Student: The target is small ubiquitin-related modifier 2-like, from Salvia hispanica.

Target sequence: MADAKIEISFKNQAGEQMYVRVKVSTEIKRLLKSYCIQKHLEYGTVDFYLEGIRVPRIGTIGQAGLKDDDIIDVVAPVFGGGPSNPSC

Starting nanobody: QVQLQESGGGLVQPGGSLRLSCAASGRDSNYNGSGWFRQAPGKGREFVASINWDGGSTDYTDSVKGRFTISRDNAKNTMYLQMNNLKPEDTATYYCARFYLYPDEDWILIADHWGQGTQVTVSS

Structure prediction before any mutation:
Amino acid sequence: MADAKIEISFKNQAGEQMYVRVKVSTEIKRLLKSYCIQKHLEYGTVDFYLEGIRVPRIGTIGQAGLKDDDIIDVVAPVFGGGPSNPSC
Amino acid sequence: QVQLQESGGGLVQPGGSLRLSCAASGRDSNYNGSGWFRQAPGKGREFVASINWDGGSTDYTDSVKGRFTISRDNAKNTMYLQMNNLKPEDTATYYCARFYLYPDEDWILIADHWGQGTQVTVSS
């Protein structure tokens, strides 16, 4: 199957975006875990949505229907009131 | 923390050429690759080209293959993007970026550190 790559981004609750370039044959779990590793988040505590629908965690990027320029919304645990400085 | 400074942008006619430079200073050990992204008005950032530091492997978005060449000069800690046969569709702010390439078989690229950008305008 083709080794096509797509560019997607993750957008967190603060509106920060992280750009990702990945093969459509990549397992989506690997992609989601890589985001969590990069952001120092625990994978099991993070939710991922595409246009309000939960992103599947099984299968490939292509099988999940992710397309070029898609934005995955990231919902991670926040403390009440949260830190005023997001780098804390 | 690494600081990135882009240069080389400008106004150019269709068919022309420009070479963008990205000079890096400071600590650079948190990344294993570098690349270029661009953003046209009203659009999201688009991947243009990447070069990893480990093997010098390059990658390009389809619309620039054959026209753009990414390279780096380790002695000067500088990355370049040679842009030939420029088209109006290449008009954008160009950002150099540092990224971390995940070394599994799929090479997931994550870009989260950027320069301030340099404007490239291609107009007749």

Tutor: Every verdict on binding here, like every structure, comes from a computed prediction of the interface rather than a measurement.

Student: Numbering straight along each chain, with no antibody scheme, what does p.Trp107Pro in the binder's CDR3 do?

Tutor: Predicted affinity rises, and this mutant becomes the parent sequence. The starting nanobody cannot be placed reliably on the target, whereas Pro107 now sits at the edge of target Arg21, Val22 and Lys23. Such faint contact explains little. Proline may help by restricting the loop's shape, or simply by removing a bulky ring.

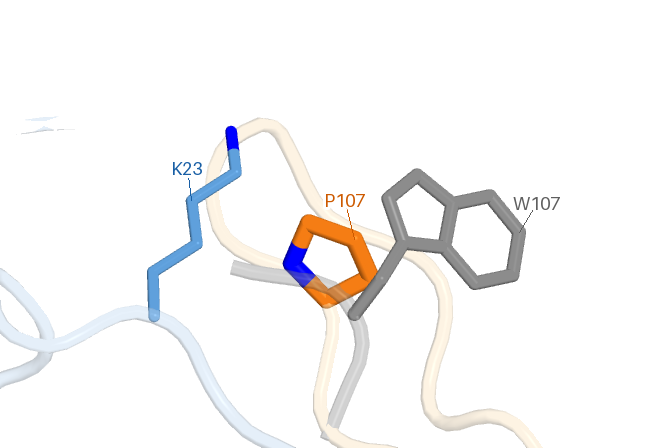
The p.Trp107Pro swap near target Lys23, with the old side chain gray, the new one orange and the target blue. Each close-up shows one of several predicted models, with close polar atoms joined by dashes; the text goes by what most predictions agree on, which may be fewer bonds.

Student: What about p.Asp59Tyr, in CDR2?

Tutor: Predicted affinity falls sharply. Binder Asp59 forms salt bridges with target Lys5 and Arg21, and with a neutral tyrosine there, the nanobody has no dependable placement. That suggests the charge pairing helps locate it on the target. Asp59 stays.

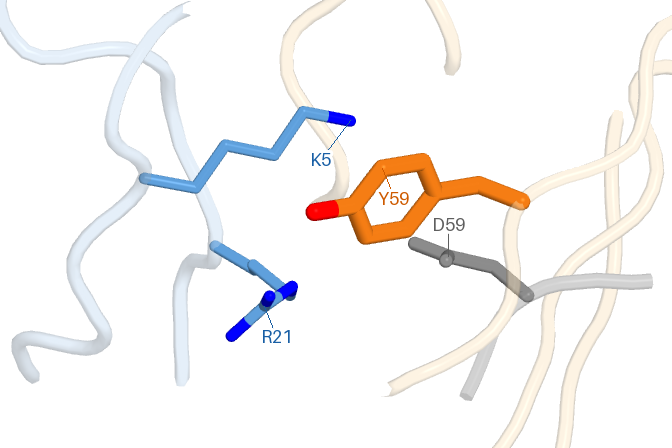
The p.Asp59Tyr swap beside target Lys5 and Arg21.

Student: And a smaller residue there, p.Asp59Thr?

Tutor: It is also predicted to weaken binding, though less severely. Threonine is close to aspartate in size but cannot form the salt bridges, and the binding arrangement again becomes uncertain. Size alone seems insufficient, so the parent sequence stands.

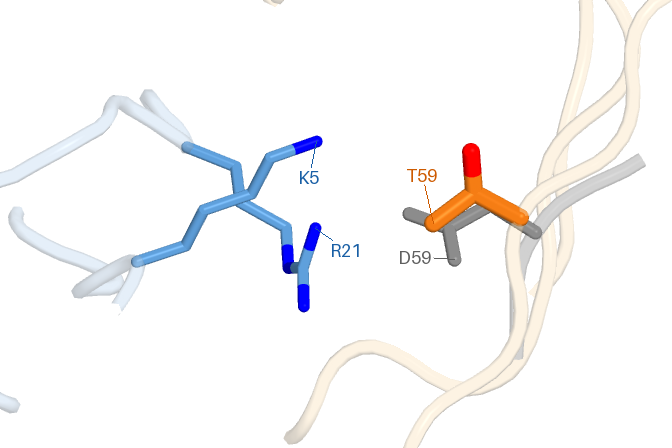
The p.Asp59Thr swap with target Lys5 and Arg21.

Student: How does p.Ala111Trp in CDR3 fare?

Tutor: Predicted affinity is higher, and the swap is kept. Binder Ala111 makes a backbone-to-backbone hydrogen bond with target Tyr19. Tryptophan preserves it and lays its large ring against Tyr19 and Val20, probably burying surface that a methyl group cannot reach. Elsewhere, binder Asp106 gains a salt bridge with target Lys23, and binder Ile108 meets Val20. Binder Tyr102 settles against target Arg30 while losing a hydrogen bond to target Gln38.

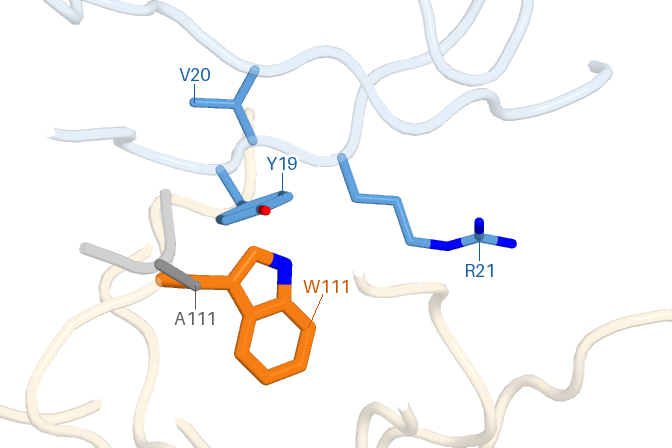
The p.Ala111Trp swap alongside target Tyr19, Val20 and Arg21.

Student: What happens next door, with p.Asp112Gly?

Tutor: Predicted affinity is about the same. Binder Asp112 only grazes target Gln38, and glycine makes no lasting contact, so this side chain appears to contribute little. The parent sequence keeps Asp112.

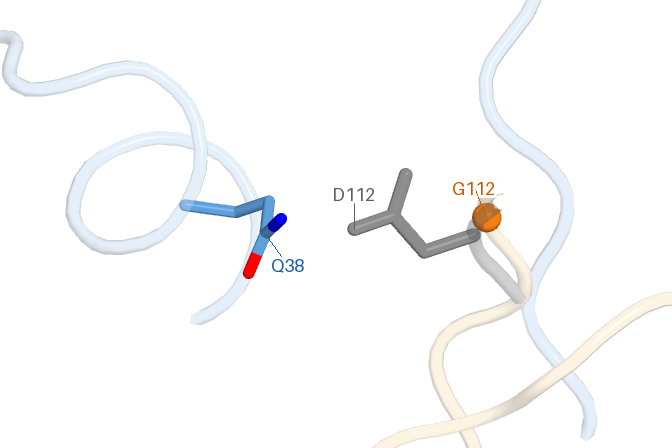
The p.Asp112Gly swap near target Gln38.

Student: And p.Glu105Gly, also in CDR3?

Tutor: This mutant is predicted to strengthen binding and becomes the parent sequence. Glu105 has no consistent partner on the target, while Gly105 brushes target Arg30. Neighbouring binder Asp104 gains a backbone hydrogen bond to that arginine, although binder Ile108 loses its contact with target Val20. Glycine's flexibility may let the loop backbone fit more closely around Arg30.

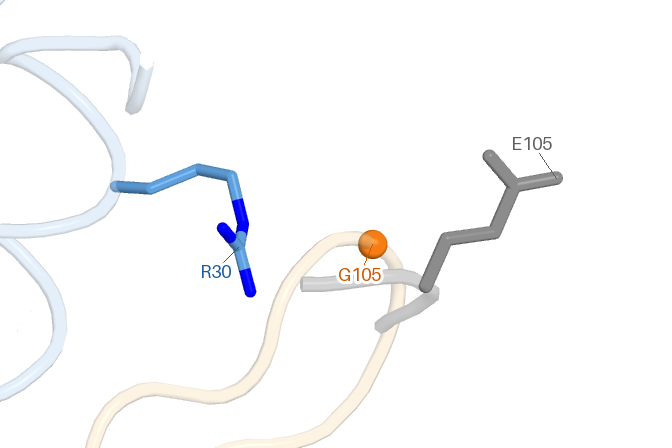
The p.Glu105Gly swap near target Arg30.

Student: Back in CDR2, what does p.Asp59Gln do?

Tutor: Predicted affinity is far lower, so the swap is dropped. Glutamine is polar but uncharged, and it gives up the salt bridges to target Lys5 and Arg21 without finding a stable contact. Binder Phe47 also leaves Arg21, and binder Trp111 leaves target Val20. Binder Leu109 now rests on Arg21, and binder Asp112 reaches target Met18 and Lys39, but these gains apparently cannot replace what is lost.

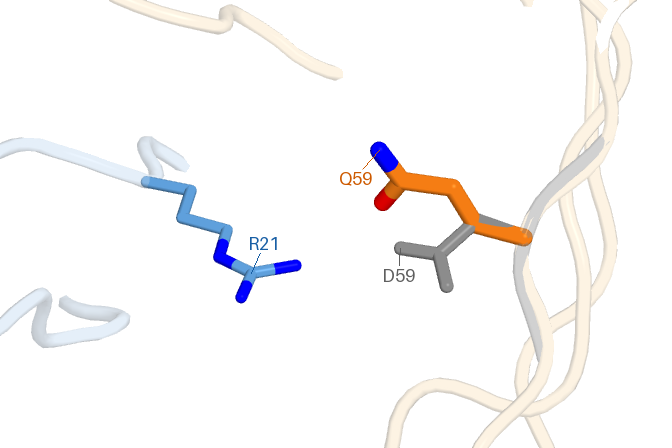
The p.Asp59Gln swap near target Arg21, with the old binder laid onto the new pose.

Student: What about p.Trp111Ser?

Tutor: Predicted affinity falls steeply, and Trp111 stays. Serine retains the backbone hydrogen bond to target Tyr19 but loses the ring's packing against Tyr19 and Val20. Other CDR3 contacts shift too, with new hydrogen bonds to target Ser25 and Gln38 and a lost one between binder Pro103 and target Arg30. Since alanine, serine and tryptophan all make the backbone bond, tryptophan's advantage most likely comes from its side chain.

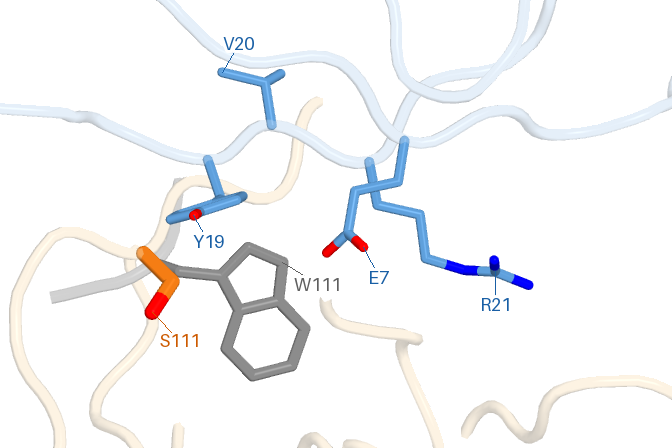
The p.Trp111Ser swap with target Glu7, Tyr19, Val20 and Arg21.

Student: How does p.Ile108Leu in CDR3 compare with the parent sequence?

Tutor: Its predicted affinity is lower, so Ile108 remains. Isoleucine nestles against target Val22, Thr26 and Arg30. Leucine keeps Val22 and Arg30 but trades Thr26 for Val20 and Leu31. Binder Ile110 also reaches Val20, and binder Asp106 ends up near target Asp3, a like charge. The different branching may shift the loop unfavorably, even though the side chain is still hydrophobic.

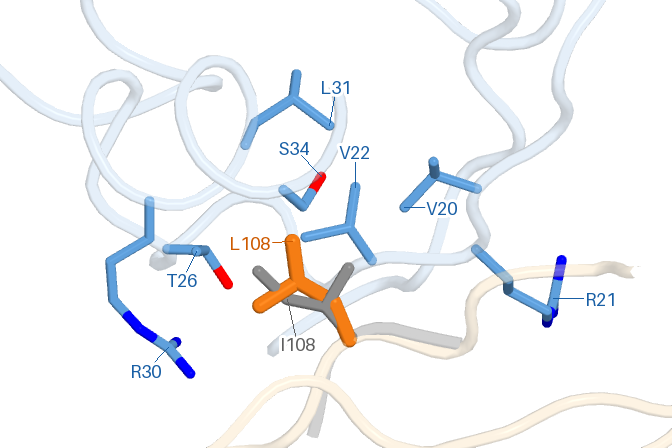
The p.Ile108Leu swap among target Val20, Val22, Thr26, Arg30 and Leu31.

Student: And p.Tyr102Ile, earlier in that loop?

Tutor: It is predicted to weaken binding and is not kept. Binder Tyr102 lies against Arg30, Ser34 and Ile37 on the target's helix, whereas isoleucine only skims Arg30 and Ser34. Binder Pro103 loses its backbone hydrogen bond to Arg30, and binder Ile110 loses contact with target Gln38. A broad, flat ring seems to cover this helix better than a short branched chain.

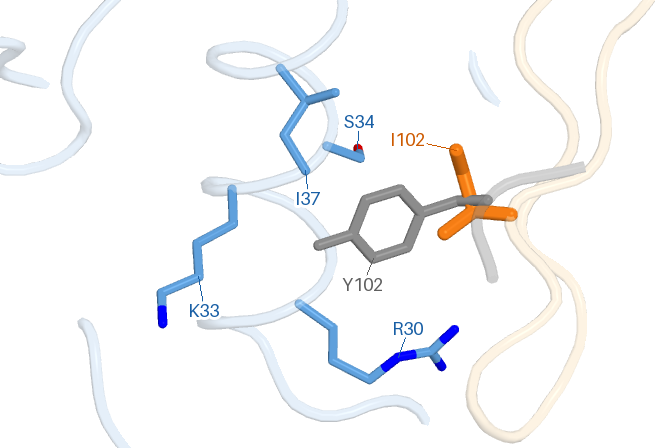
The p.Tyr102Ile swap facing target Arg30, Lys33, Ser34 and Ile37.

Student: What does p.Asp59Tyr do now that the parent sequence carries Trp111 and Gly105?

Tutor: Predicted affinity again falls a long way. The salt bridges to target Lys5 and Arg21 disappear, and Tyr59 finds no regular partner. As with glutamine, binder Phe47 comes off Arg21 and binder Trp111 off target Val20, while binder Leu109 and Asp112 gain contacts. The CDR3 changes evidently do not make Asp59 dispensable, and it stays.

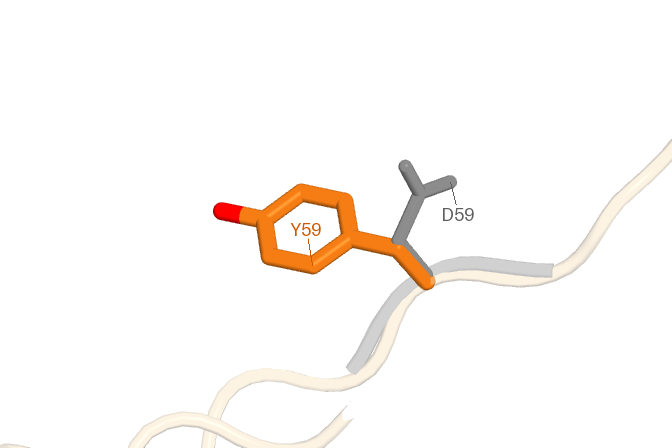
The p.Asp59Tyr swap, with the old binder laid onto the new pose and no target residue close enough to draw.

Student: What comes of p.Asp104Gly in CDR3?

Tutor: Predicted affinity rises, and the swap joins the parent sequence. Both aspartate and glycine make a backbone hydrogen bond to target Arg30, so the contacts do not explain the gain. One possibility is that glycine adopts the required backbone shape with less strain.

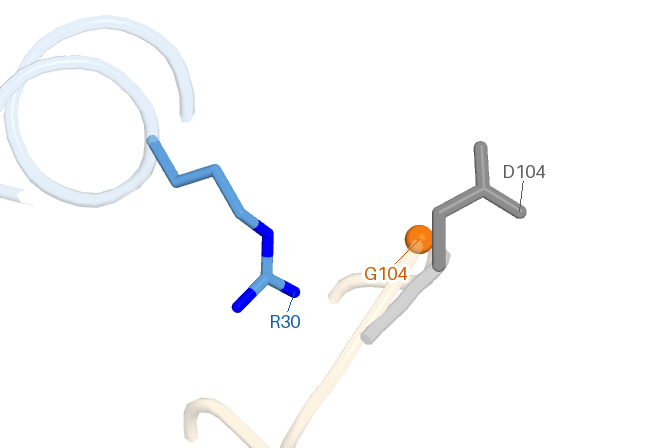
The p.Asp104Gly swap beside target Arg30.

Student: And p.Asp112Asn?

Tutor: Predicted affinity hardly moves, and the parent sequence is unchanged. The marginal contact of binder Asp112 with target Gln38 goes, and asparagine forms nothing persistent. Together with the glycine mutant, this suggests that the negative charge matters little here.

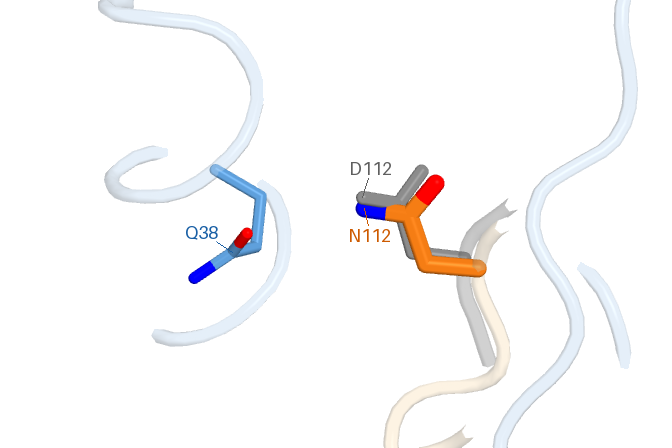
The p.Asp112Asn swap near target Gln38.

Student: What does p.Tyr100Pro, near the start of CDR3, do?

Tutor: It is predicted to weaken binding greatly, so Tyr100 stays. Tyrosine only brushes target Gln38 and proline has no sustained contact, which by itself explains little. Farther away, binder Phe37 loses target Tyr19, binder Asp59 loses its salt bridge to target Lys5, and binder Tyr102 loses its backbone bond to target Arg30, despite some new CDR3 packing. Proline may distort the base of the loop, or the tyrosine ring may normally support it.

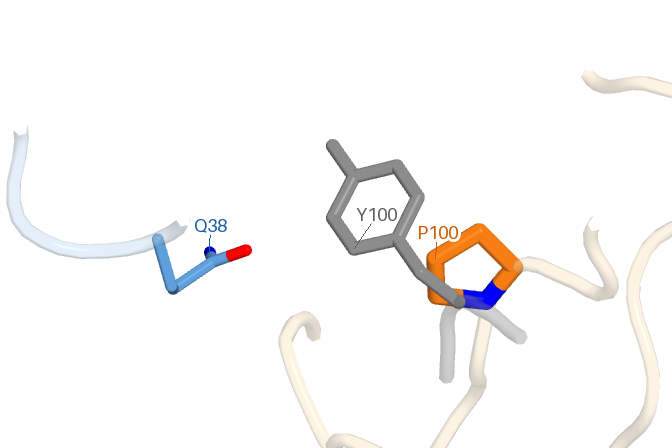
The p.Tyr100Pro swap near target Gln38.

Student: How about p.Tyr102Phe?

Tutor: Predicted affinity is essentially unchanged, and the parent sequence keeps tyrosine. Phenylalanine preserves the backbone hydrogen bond to target Arg30 and the packing against target Ser34 and Ile37, and it also leans on Arg30. Set beside the isoleucine mutant, this implies that the aromatic ring matters more than the hydroxyl.

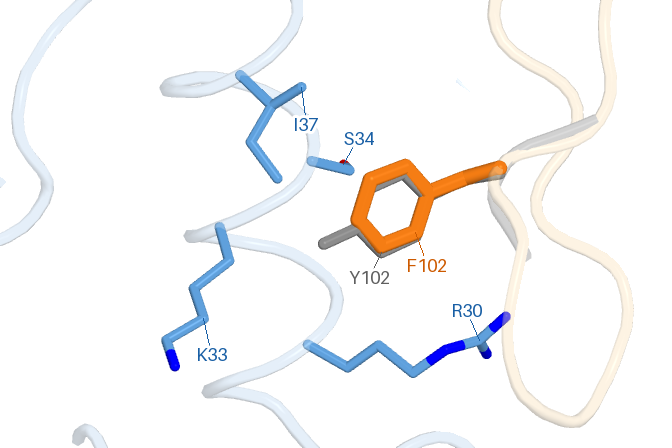
The p.Tyr102Phe swap facing target Arg30, Lys33, Ser34 and Ile37.

Student: What happens with p.Ile110Arg in CDR3?

Tutor: Predicted affinity is much lower, and Ile110 is retained. Isoleucine rests against target Met18 and Gln38. Arginine keeps both, reaches target Ser34, and adds hydrogen bonds to Gln38 and the Ser34 backbone, while binder Ile108 also meets Ser34. These contacts do not account for the drop. Perhaps stripping water from a charged group in a partly hydrophobic site costs more than the new bonds repay.

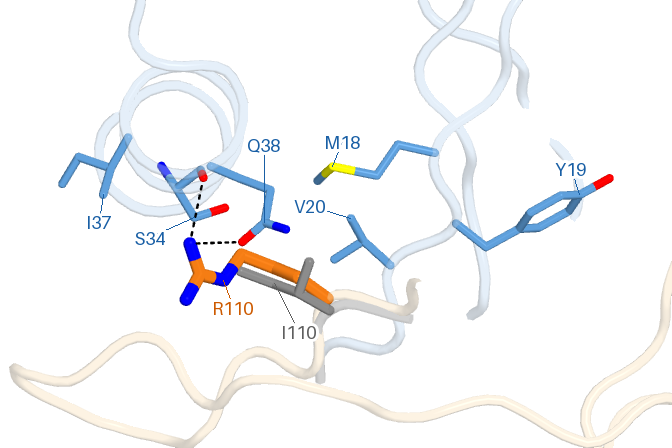
The p.Ile110Arg swap among target Met18, Tyr19, Val20, Ser34, Ile37 and Gln38.

Student: And p.Ile108Val?

Tutor: Predicted affinity stays roughly level, so the swap is not adopted. Valine holds on to target Val22 and Arg30 but no longer reaches Thr26. Binder Tyr102 gains packing against target Arg30 and Lys33, while binder Asp106 loses packing against target Lys23. Valine and isoleucine both branch at the beta carbon and leucine does not, so that shape may matter more than length.

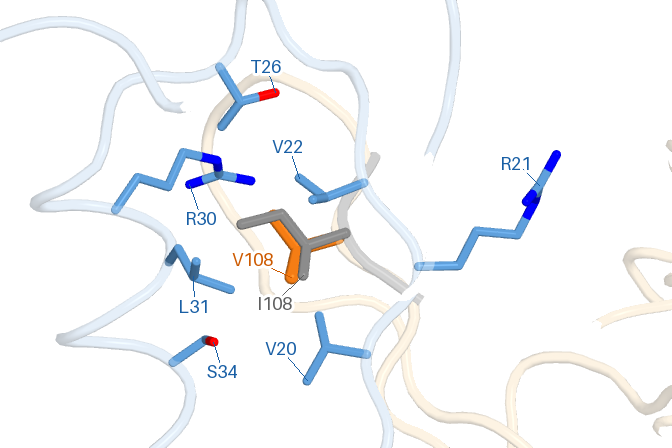
The p.Ile108Val swap among target Val20, Val22, Thr26, Arg30 and Leu31.

Student: Which design is best overall?

Tutor: The one combining p.Trp107Pro, p.Ala111Trp, p.Glu105Gly and p.Asp104Gly. Its predicted affinity is far higher than that of the starting nanobody, and its interface is modelled with confidence.

Final sequence: QVQLQESGGGLVQPGGSLRLSCAASGRDSNYNGSGWFRQAPGKGREFVASINWDGGSTDYTDSVKGRFTISRDNAKNTMYLQMNNLKPEDTATYYCARFYLYPGGDPILIWDHWGQGTQVTVSS

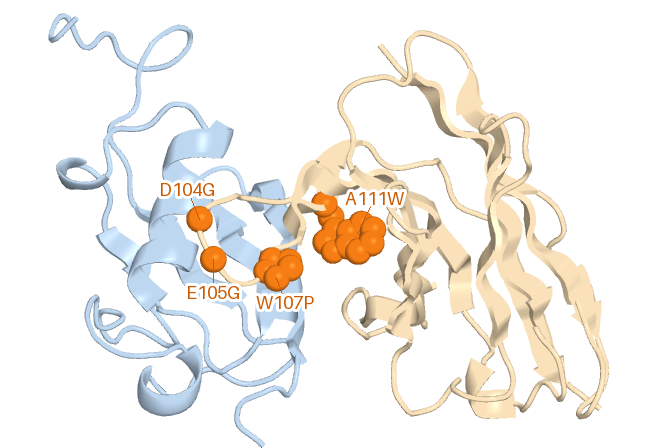
The whole final complex, with the target pale blue, the binder pale orange and side chains that differ from the start as orange spheres.

Student: So what does this target want from a binder?

Tutor: Along the target's strands, the predictions favor a negative charge at binder position 59, where aspartate pairs with target Lys5 and Arg21, and a large aromatic at 111 to cover target Tyr19 and Val20. Binder Leu109 and Trp111 pair backbone to backbone with Arg21 and Tyr19, respectively. The binder's framework also takes part, though no swap probes it: Phe37, Arg45 and Trp114 surround target Tyr19, and Phe47 lies against target Glu7 and Arg21.

Toward the helix, they favor an aromatic ring at binder position 102, a beta-branched hydrophobic residue at 108 and isoleucine over arginine at 110. Glycines at 104 and 105 and proline at 107 suit a loop whose backbone hydrogen-bonds to target Arg30 while its Asp106 pairs with target Lys23. Binder position 112 tolerates glycine or asparagine.

In the binder, the predictions argue against neutral replacements at 59, proline at 100, leucine at 108, arginine at 110, and giving up the rings at 102 or 111.